Interviewer: A proline sits at the heart of this site, with an isoleucine and two tryptophans nearby. It belongs to our target, a bacterial IrrE N-terminal-like domain-containing protein.

The target sequence is: MTSVQDTAEIIKIKVFLEAIGIKLIPKTLPDSTFLRGLDLGPDIVYVDFEKMKYPGDILHEAGHIAVTMPSDRKLIGSIAMPEGWPTQGDEIAAMLWSFAAAKHLDLPLEFVFHPNGYKGNSAWLIDNFRNKAYIGLPLLEWYGMALSEQKAAAANKQPFPFMQSWMRE

The starting minibinder is: HLSFEEIKARIEAIIARFQRQLKTVESADMSRKVLLNFKHSLQKLADDTGGSVEVARSPSNTVPVQFVTEEGEEVIYKVSIPNFKD

How does the binder meet that proline?

Designer: Its strands lie across the target's Pro138 and Ile135, while a loop reaches Trp124. The binder has 86 residues, so any higher number belongs to the target. Every structure and binding change here is computed from modelled interfaces, and none is measured. Each variant is compared with the best design so far, the incumbent.

Interviewer: Binder Arg57, in a loop, forms a salt bridge with target Asp127 and backbone hydrogen bonds with Trp124 and Asn128. Glu74, on the third strand, touches Leu139. How is predicted binding affected by Arg57Val with Glu74Pro?

Designer: Negatively, and by a lot. Val57 keeps only the bond to Asn128, Pro74 has no stable contact, and binder Glu54 loses its bond to Tyr134. Valine cannot pair with an aspartate and proline tends to disrupt strands, so either could be responsible.

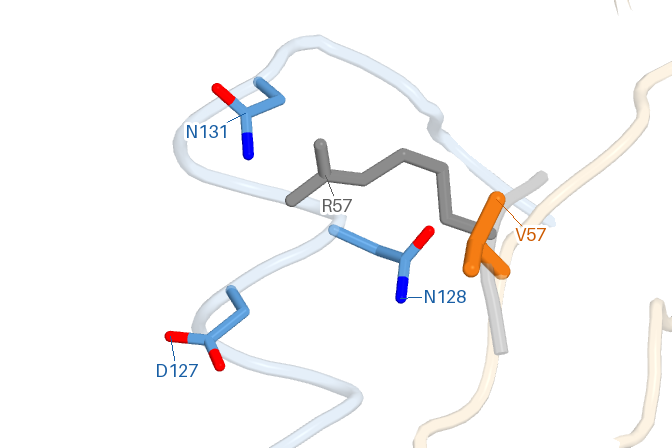
Arg57Val near target Asp127, Asn128 and Asn131, with the old side chain gray, the new one orange and target residues blue. Each close-up shows one of several predicted models, with close polar atoms joined by dashes; only those that persist from model to model count as bonds in the text.

Interviewer: On the first strand, Ser52 touches target Pro138 and hydrogen-bonds to Glu141 and Lys151. On the second, Gln66 touches Ile135 and Pro138 and bonds to Gly136's backbone. Assume Ser52Lys and Gln66Trp are introduced, with Glu74Asn beside Leu139. Is binding predicted to drop?

Designer: Yes, steeply. The model finds no reliable placement for the binder. Tryptophan may be too bulky at 66, and lysine may repel Lys151, but the three substitutions can't be separated.

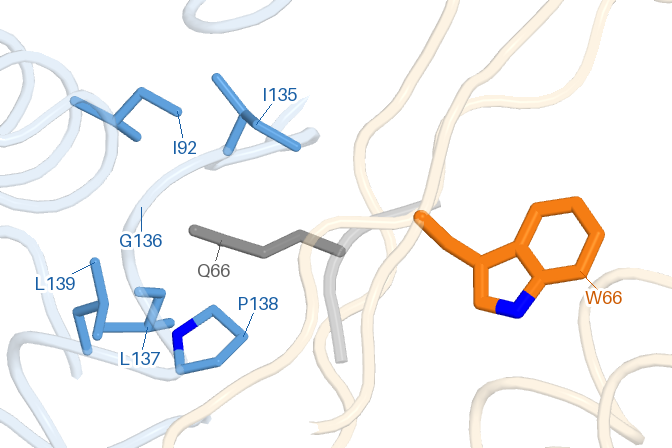
Gln66Trp overlaid on the incumbent's pose, near target Ile135, Gly136, Pro138 and Leu139.

Interviewer: Loop residue Pro59 rests on target Trp124. Val68, on the second strand, contacts Pro138, Leu139 and Trp142, and Glu70 makes a backbone hydrogen bond with Trp142. Is the Pro59Asp, Val68Lys, Glu70Lys variant predicted to bind worse than the incumbent?

Designer: Yes, much worse, with no dependable arrangement of the complex. Two nonpolar contacts receive charged side chains, which are probably costly to strip of water, and the charge at 70 reverses too.

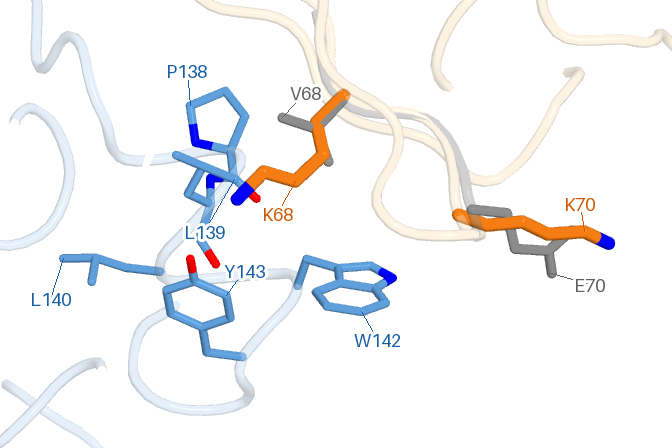
Val68Lys and Glu70Lys overlaid on the incumbent's pose, near target Pro138, Leu139 and Trp142.

Interviewer: Glu54, on the first strand, lies against target Ala133, Tyr134, Ile135 and Pro138, bonding to Tyr134's backbone. Loop residue Ala56 grazes Asn128, Ala133 and Ile135. Does Glu54Lys with Ala56Gly confer improved recognition in the model?

Designer: No, predicted recognition worsens sharply, and the binder's position becomes uncertain. A long, positive side chain may suit this largely nonpolar patch poorly, though this variant alone can't clear the glycine.

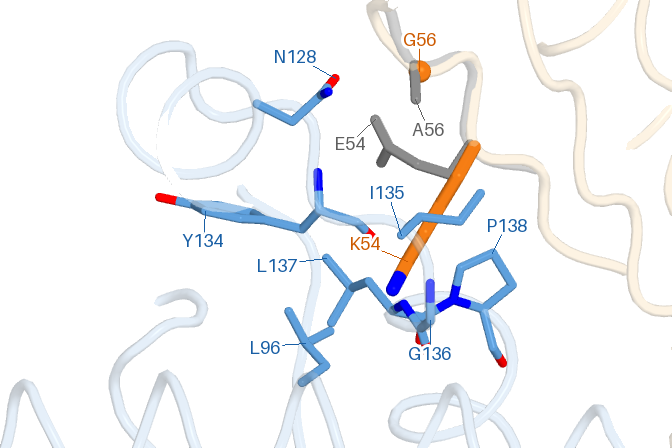
Glu54Lys and Ala56Gly overlaid on the incumbent's pose, near target Asn128, Tyr134, Ile135 and Pro138.

Interviewer: Take Ala56 again, along with Gly72, which skims target Trp142 from the third strand. Would the Ala56Leu, Gly72Pro variant be expected to outcompete the incumbent?

Designer: No, plausibly it would lose badly. No trustworthy complex emerges. Leucine may crowd the target, or proline may forbid a backbone shape that glycine allows.

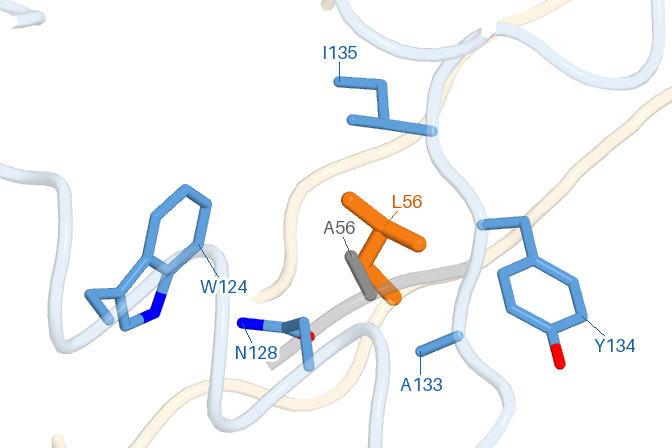
Ala56Leu near target Trp124, Asn128, Ala133 and Ile135.

Interviewer: Next come Glu54Phe, at the position facing target residues 133 to 135, and Arg57Met, at the salt bridge to Asp127. Is this variant a poorer binder in the prediction?

Designer: Yes, far poorer, and the model can't settle on how it docks. The ring may not fit at 54, and methionine gives up the charge pair. Either could matter.

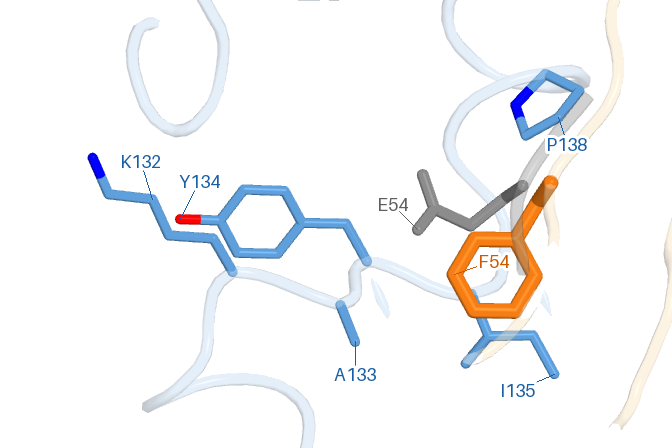
Glu54Phe near target Ala133, Tyr134, Ile135 and Pro138.

Interviewer: Pro59Trp changes the contact with target Trp124, and Gln66Asn shortens the side chain that bonds to Gly136. How is modelled binding affected?

Designer: Negatively. Yet Trp59 still touches Trp124 and adds a hydrogen bond to Asn121, while Asn66 keeps glutamine's contacts. Binder Arg57 and Ser58 gain contacts too. None of that explains the decline.

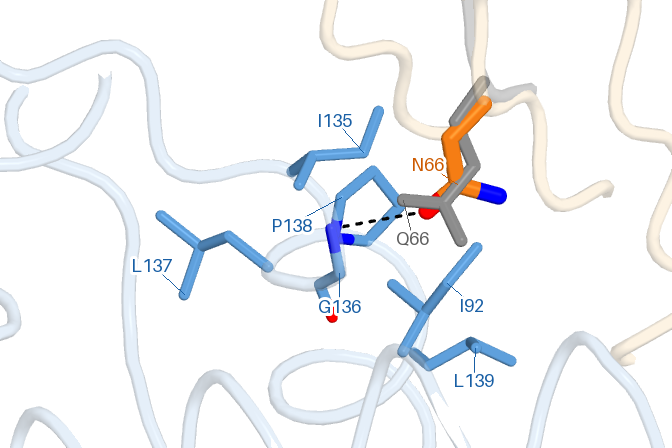
Gln66Asn near target Ile135, Gly136, Pro138 and Leu139.

Interviewer: Back to Glu54, with its bond to target Tyr134, and Ala56, lightly touching Ile135. Assume Glu54Ala and Ala56Gly are introduced. Is binding predicted to drop?

Designer: No, it's predicted to rise, and this becomes the incumbent. Ala54 gives up the hydrogen bond but still meets Ile135 and Pro138, and Gly56 keeps the same glancing contacts. The lysine variant also carried Gly56, so alanine clearly beats lysine at 54. I infer that a small, uncharged side chain sits more comfortably here, although the gain over the start may owe something to glycine.

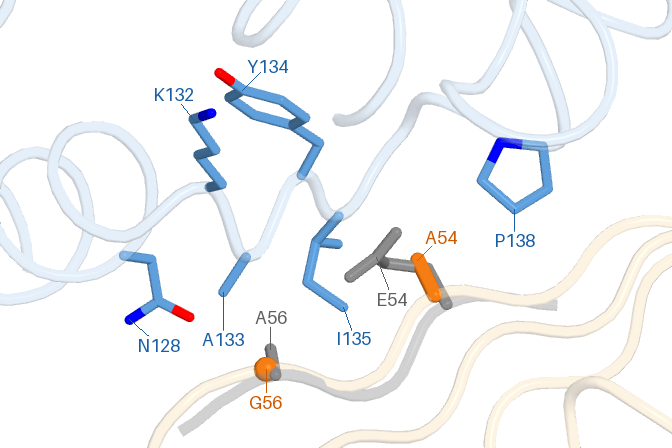
Glu54Ala and Ala56Gly near target Asn128, Ala133, Tyr134, Ile135 and Pro138.

Interviewer: On that new background, Gln43 in the second helix brushes target Gln150, and Gln66 bonds to Gly136 and touches Pro138. Is the Gln43Met, Gln66Asn variant predicted to bind worse than the incumbent?

Designer: Yes, far worse. Met43 still brushes Gln150, Asn66 keeps the bond and touches both Ile135 and Pro138, and binder Ile76 picks up Ile92. The contacts offer no explanation. Both variants with Asn66 lose, which hints that glutamine's length matters, but neither isolates it.

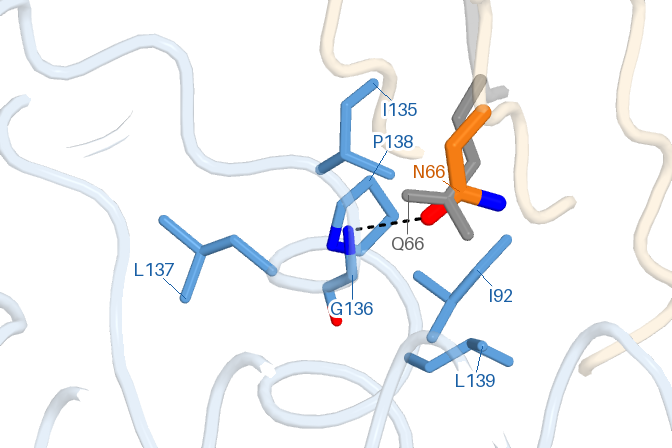
Gln66Asn beside target Ile92, Ile135, Gly136 and Pro138.

Interviewer: Ser52 touches target Pro138 and bonds to Glu141 and Lys151, while Glu74 leans on Leu139. Does Ser52Gln with Glu74Ala improve predicted recognition?

Designer: No, it worsens. Gln52 touches Pro138 and Glu141 but makes neither hydrogen bond. Ala74 scarcely reaches Leu139, though binder Gln66 now contacts it. Serine's short hydroxyl is probably better placed for bonding, and lost packing at 74 may contribute.

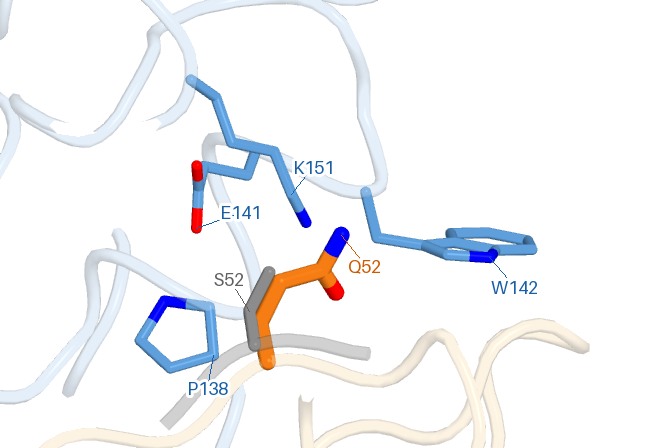
Ser52Gln near target Pro138, Glu141, Trp142 and Lys151.

Interviewer: In the loop, Ser58 grazes target Trp124 and Pro59 rests on it. Thr69, on the second strand, skims Trp142. Would the Ser58Met, Pro59Ala, Thr69Ser variant be expected to outcompete the incumbent?

Designer: Yes, plausibly it would, and it becomes the new incumbent. All three positions keep much the same contacts, and binder Ser52 actually loses its bond to Lys151, so the gain has no evident source. A more flexible loop might settle better on Trp124, but that is speculation.

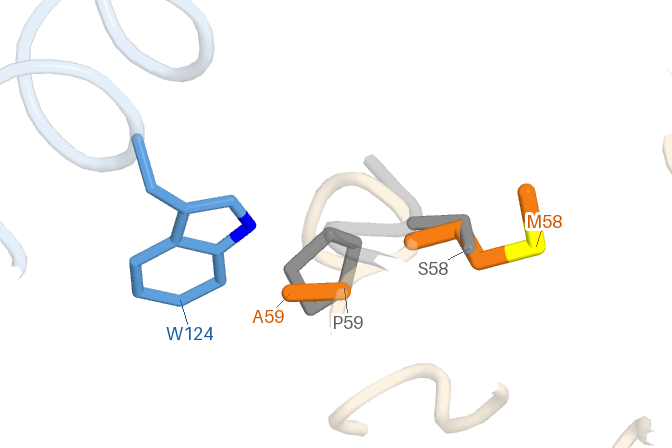
Pro59Ala and Ser58Met beside target Trp124.

Interviewer: Neither Asp47, in the second helix, nor Asn83, near the binder's tail, has a lasting target contact. Is the Asp47Asn, Asn83Gly variant predicted to be a poorer binder?

Designer: No, an equivalent one, so the incumbent stays. Asn47 just reaches target Gln150, Gly83 stays clear, and Ser52 regains its bond to Lys151. These positions seem too peripheral to matter much.

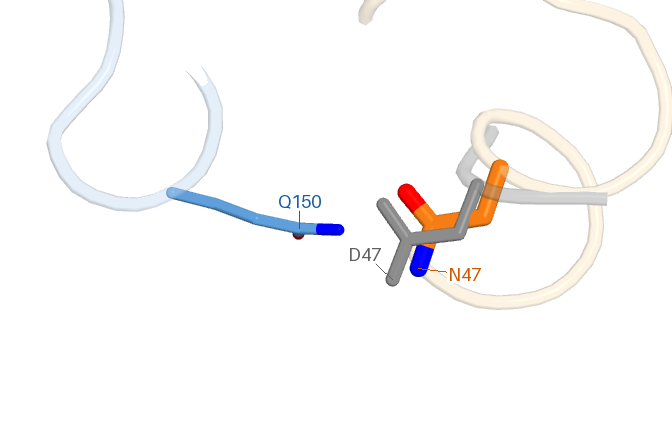
Asp47Asn near target Gln150.

Interviewer: Gln43 brushes target Gln150. Arg57 now lies against Asp127, Asn128, Asn131 and Ala133, with its salt bridge and both backbone bonds. How is predicted binding affected by Gln43Trp with Arg57Met?

Designer: Negatively. Trp43 makes no consistent contact. Met57 keeps the backbone bonds and packs on Trp124, Asn128, Asn131 and Ala133, but loses Asp127. Every variant replacing Arg57 loses, which suggests arginine is useful, though each carries a second substitution.

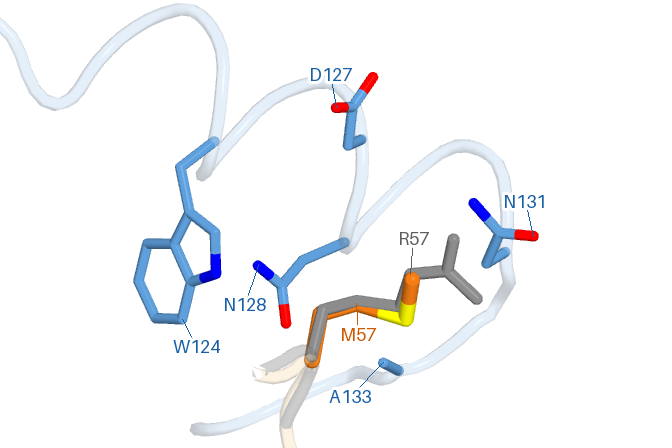
Arg57Met near target Trp124, Asp127, Asn128, Asn131 and Ala133.

Interviewer: Gln66 still bonds to target Gly136 beside Pro138, and Ser69 skims Trp142. Assume Gln66Tyr and Ser69Arg are introduced. Is binding predicted to drop?

Designer: Yes, heavily, with no convincing docked structure. As with tryptophan, an aromatic ring may not fit where glutamine reaches the target's backbone. Arg69 could share the blame.

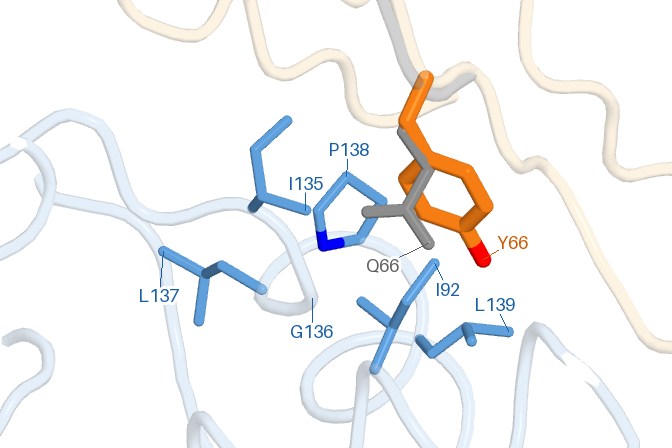
Gln66Tyr overlaid on the incumbent's pose, near target Ile135, Gly136, Pro138 and Leu139.

Interviewer: Asp47 and loop residue Ser60 both lack stable contact with the target. Is the Asp47Asn, Ser60Gln variant predicted to bind worse than the incumbent?

Designer: No, they're comparable, and the incumbent stands. Asn47 hydrogen-bonds to target Gln150, while Gln60 stays out of contact. An exposed bond at the rim probably gains little over bonding to water.

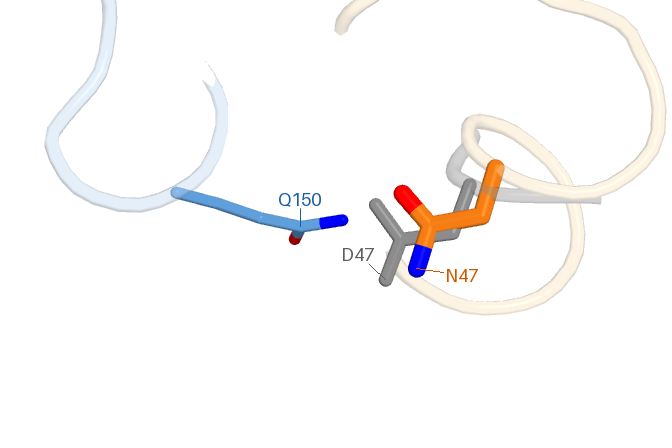
Asp47Asn beside target Gln150.

Interviewer: Ala59 touches target Trp124, Pro64 on the second strand touches Trp124 and Ile135, and Phe84 has no regular contact. Do Ala59Pro, Pro64Ile and Phe84Trp improve modelled recognition?

Designer: No, it's essentially unaffected, so they aren't kept. Pro59 touches Trp124, Ile64 holds only Ile135, and Trp84 stays away. Ser52 regains Lys151, while Arg57 loses its salt bridge and its bond to Trp124. That cautions against treating the salt bridge, or alanine at 59, as essential.

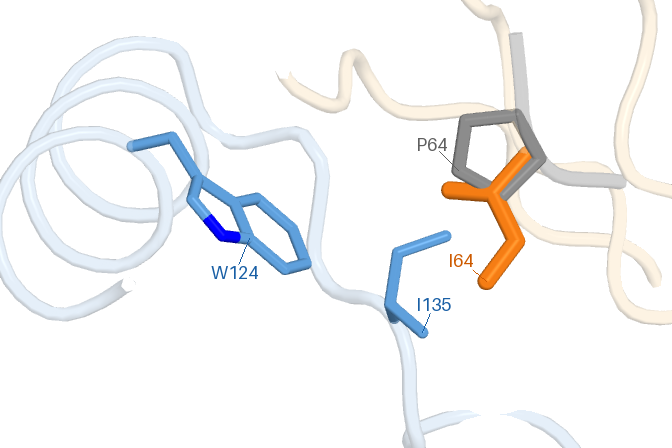
Pro64Ile near target Trp124 and Ile135.

Interviewer: Which design comes out best overall?

Designer: The one carrying Glu54Ala, Ala56Gly, Ser58Met, Pro59Ala and Thr69Ser. It is predicted to bind far better than the start, through a confidently modelled interface.

Its sequence is: HLSFEEIKARIEAIIARFQRQLKTVESADMSRKVLLNFKHSLQKLADDTGGSVAVGRMASNTVPVQFVSEEGEEVIYKVSIPNFKD

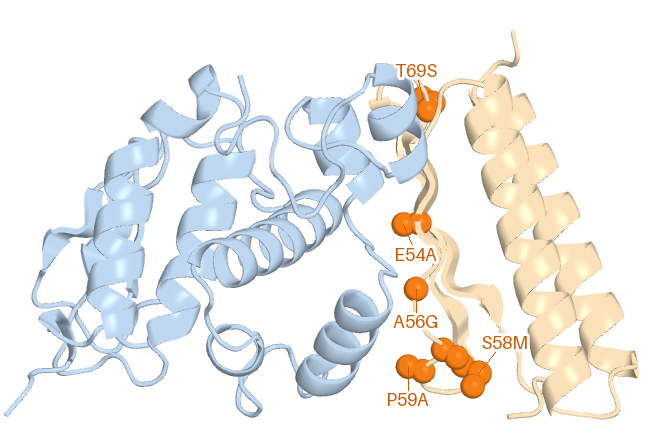
The whole final complex, with the target pale blue, the binder pale orange and side chains that differ from the start as orange spheres.

Interviewer: So what does this target want from a binder?

Designer: The predictions favor compact side chains around the target's Ile135 and Pro138. That means alanine at binder position 54, accompanied by glycine at 56, serine at 52 to bond with Glu141, and glutamine at 66 to reach Gly136's backbone. Nonpolar Val68 covers Pro138, Leu139 and Trp142, with Glu74 on Leu139 and Ile76 on Gln88.

At Trp124 they favor modest nonpolar residues, such as alanine or proline at 59, with Arg57 alongside near Asp127. Backbone hydrogen bonds from Gly50 and Gly51 to Lys151, and from Glu70 to Trp142, complete the interface.

They disfavor variants with aromatic rings at 54 or 66, longer side chains at 52, lysine at 54 or 68, or new prolines in the third strand. Those substitutions all come with others, so individual blame is mostly inferred. Extra contacts alone don't promise better predicted binding.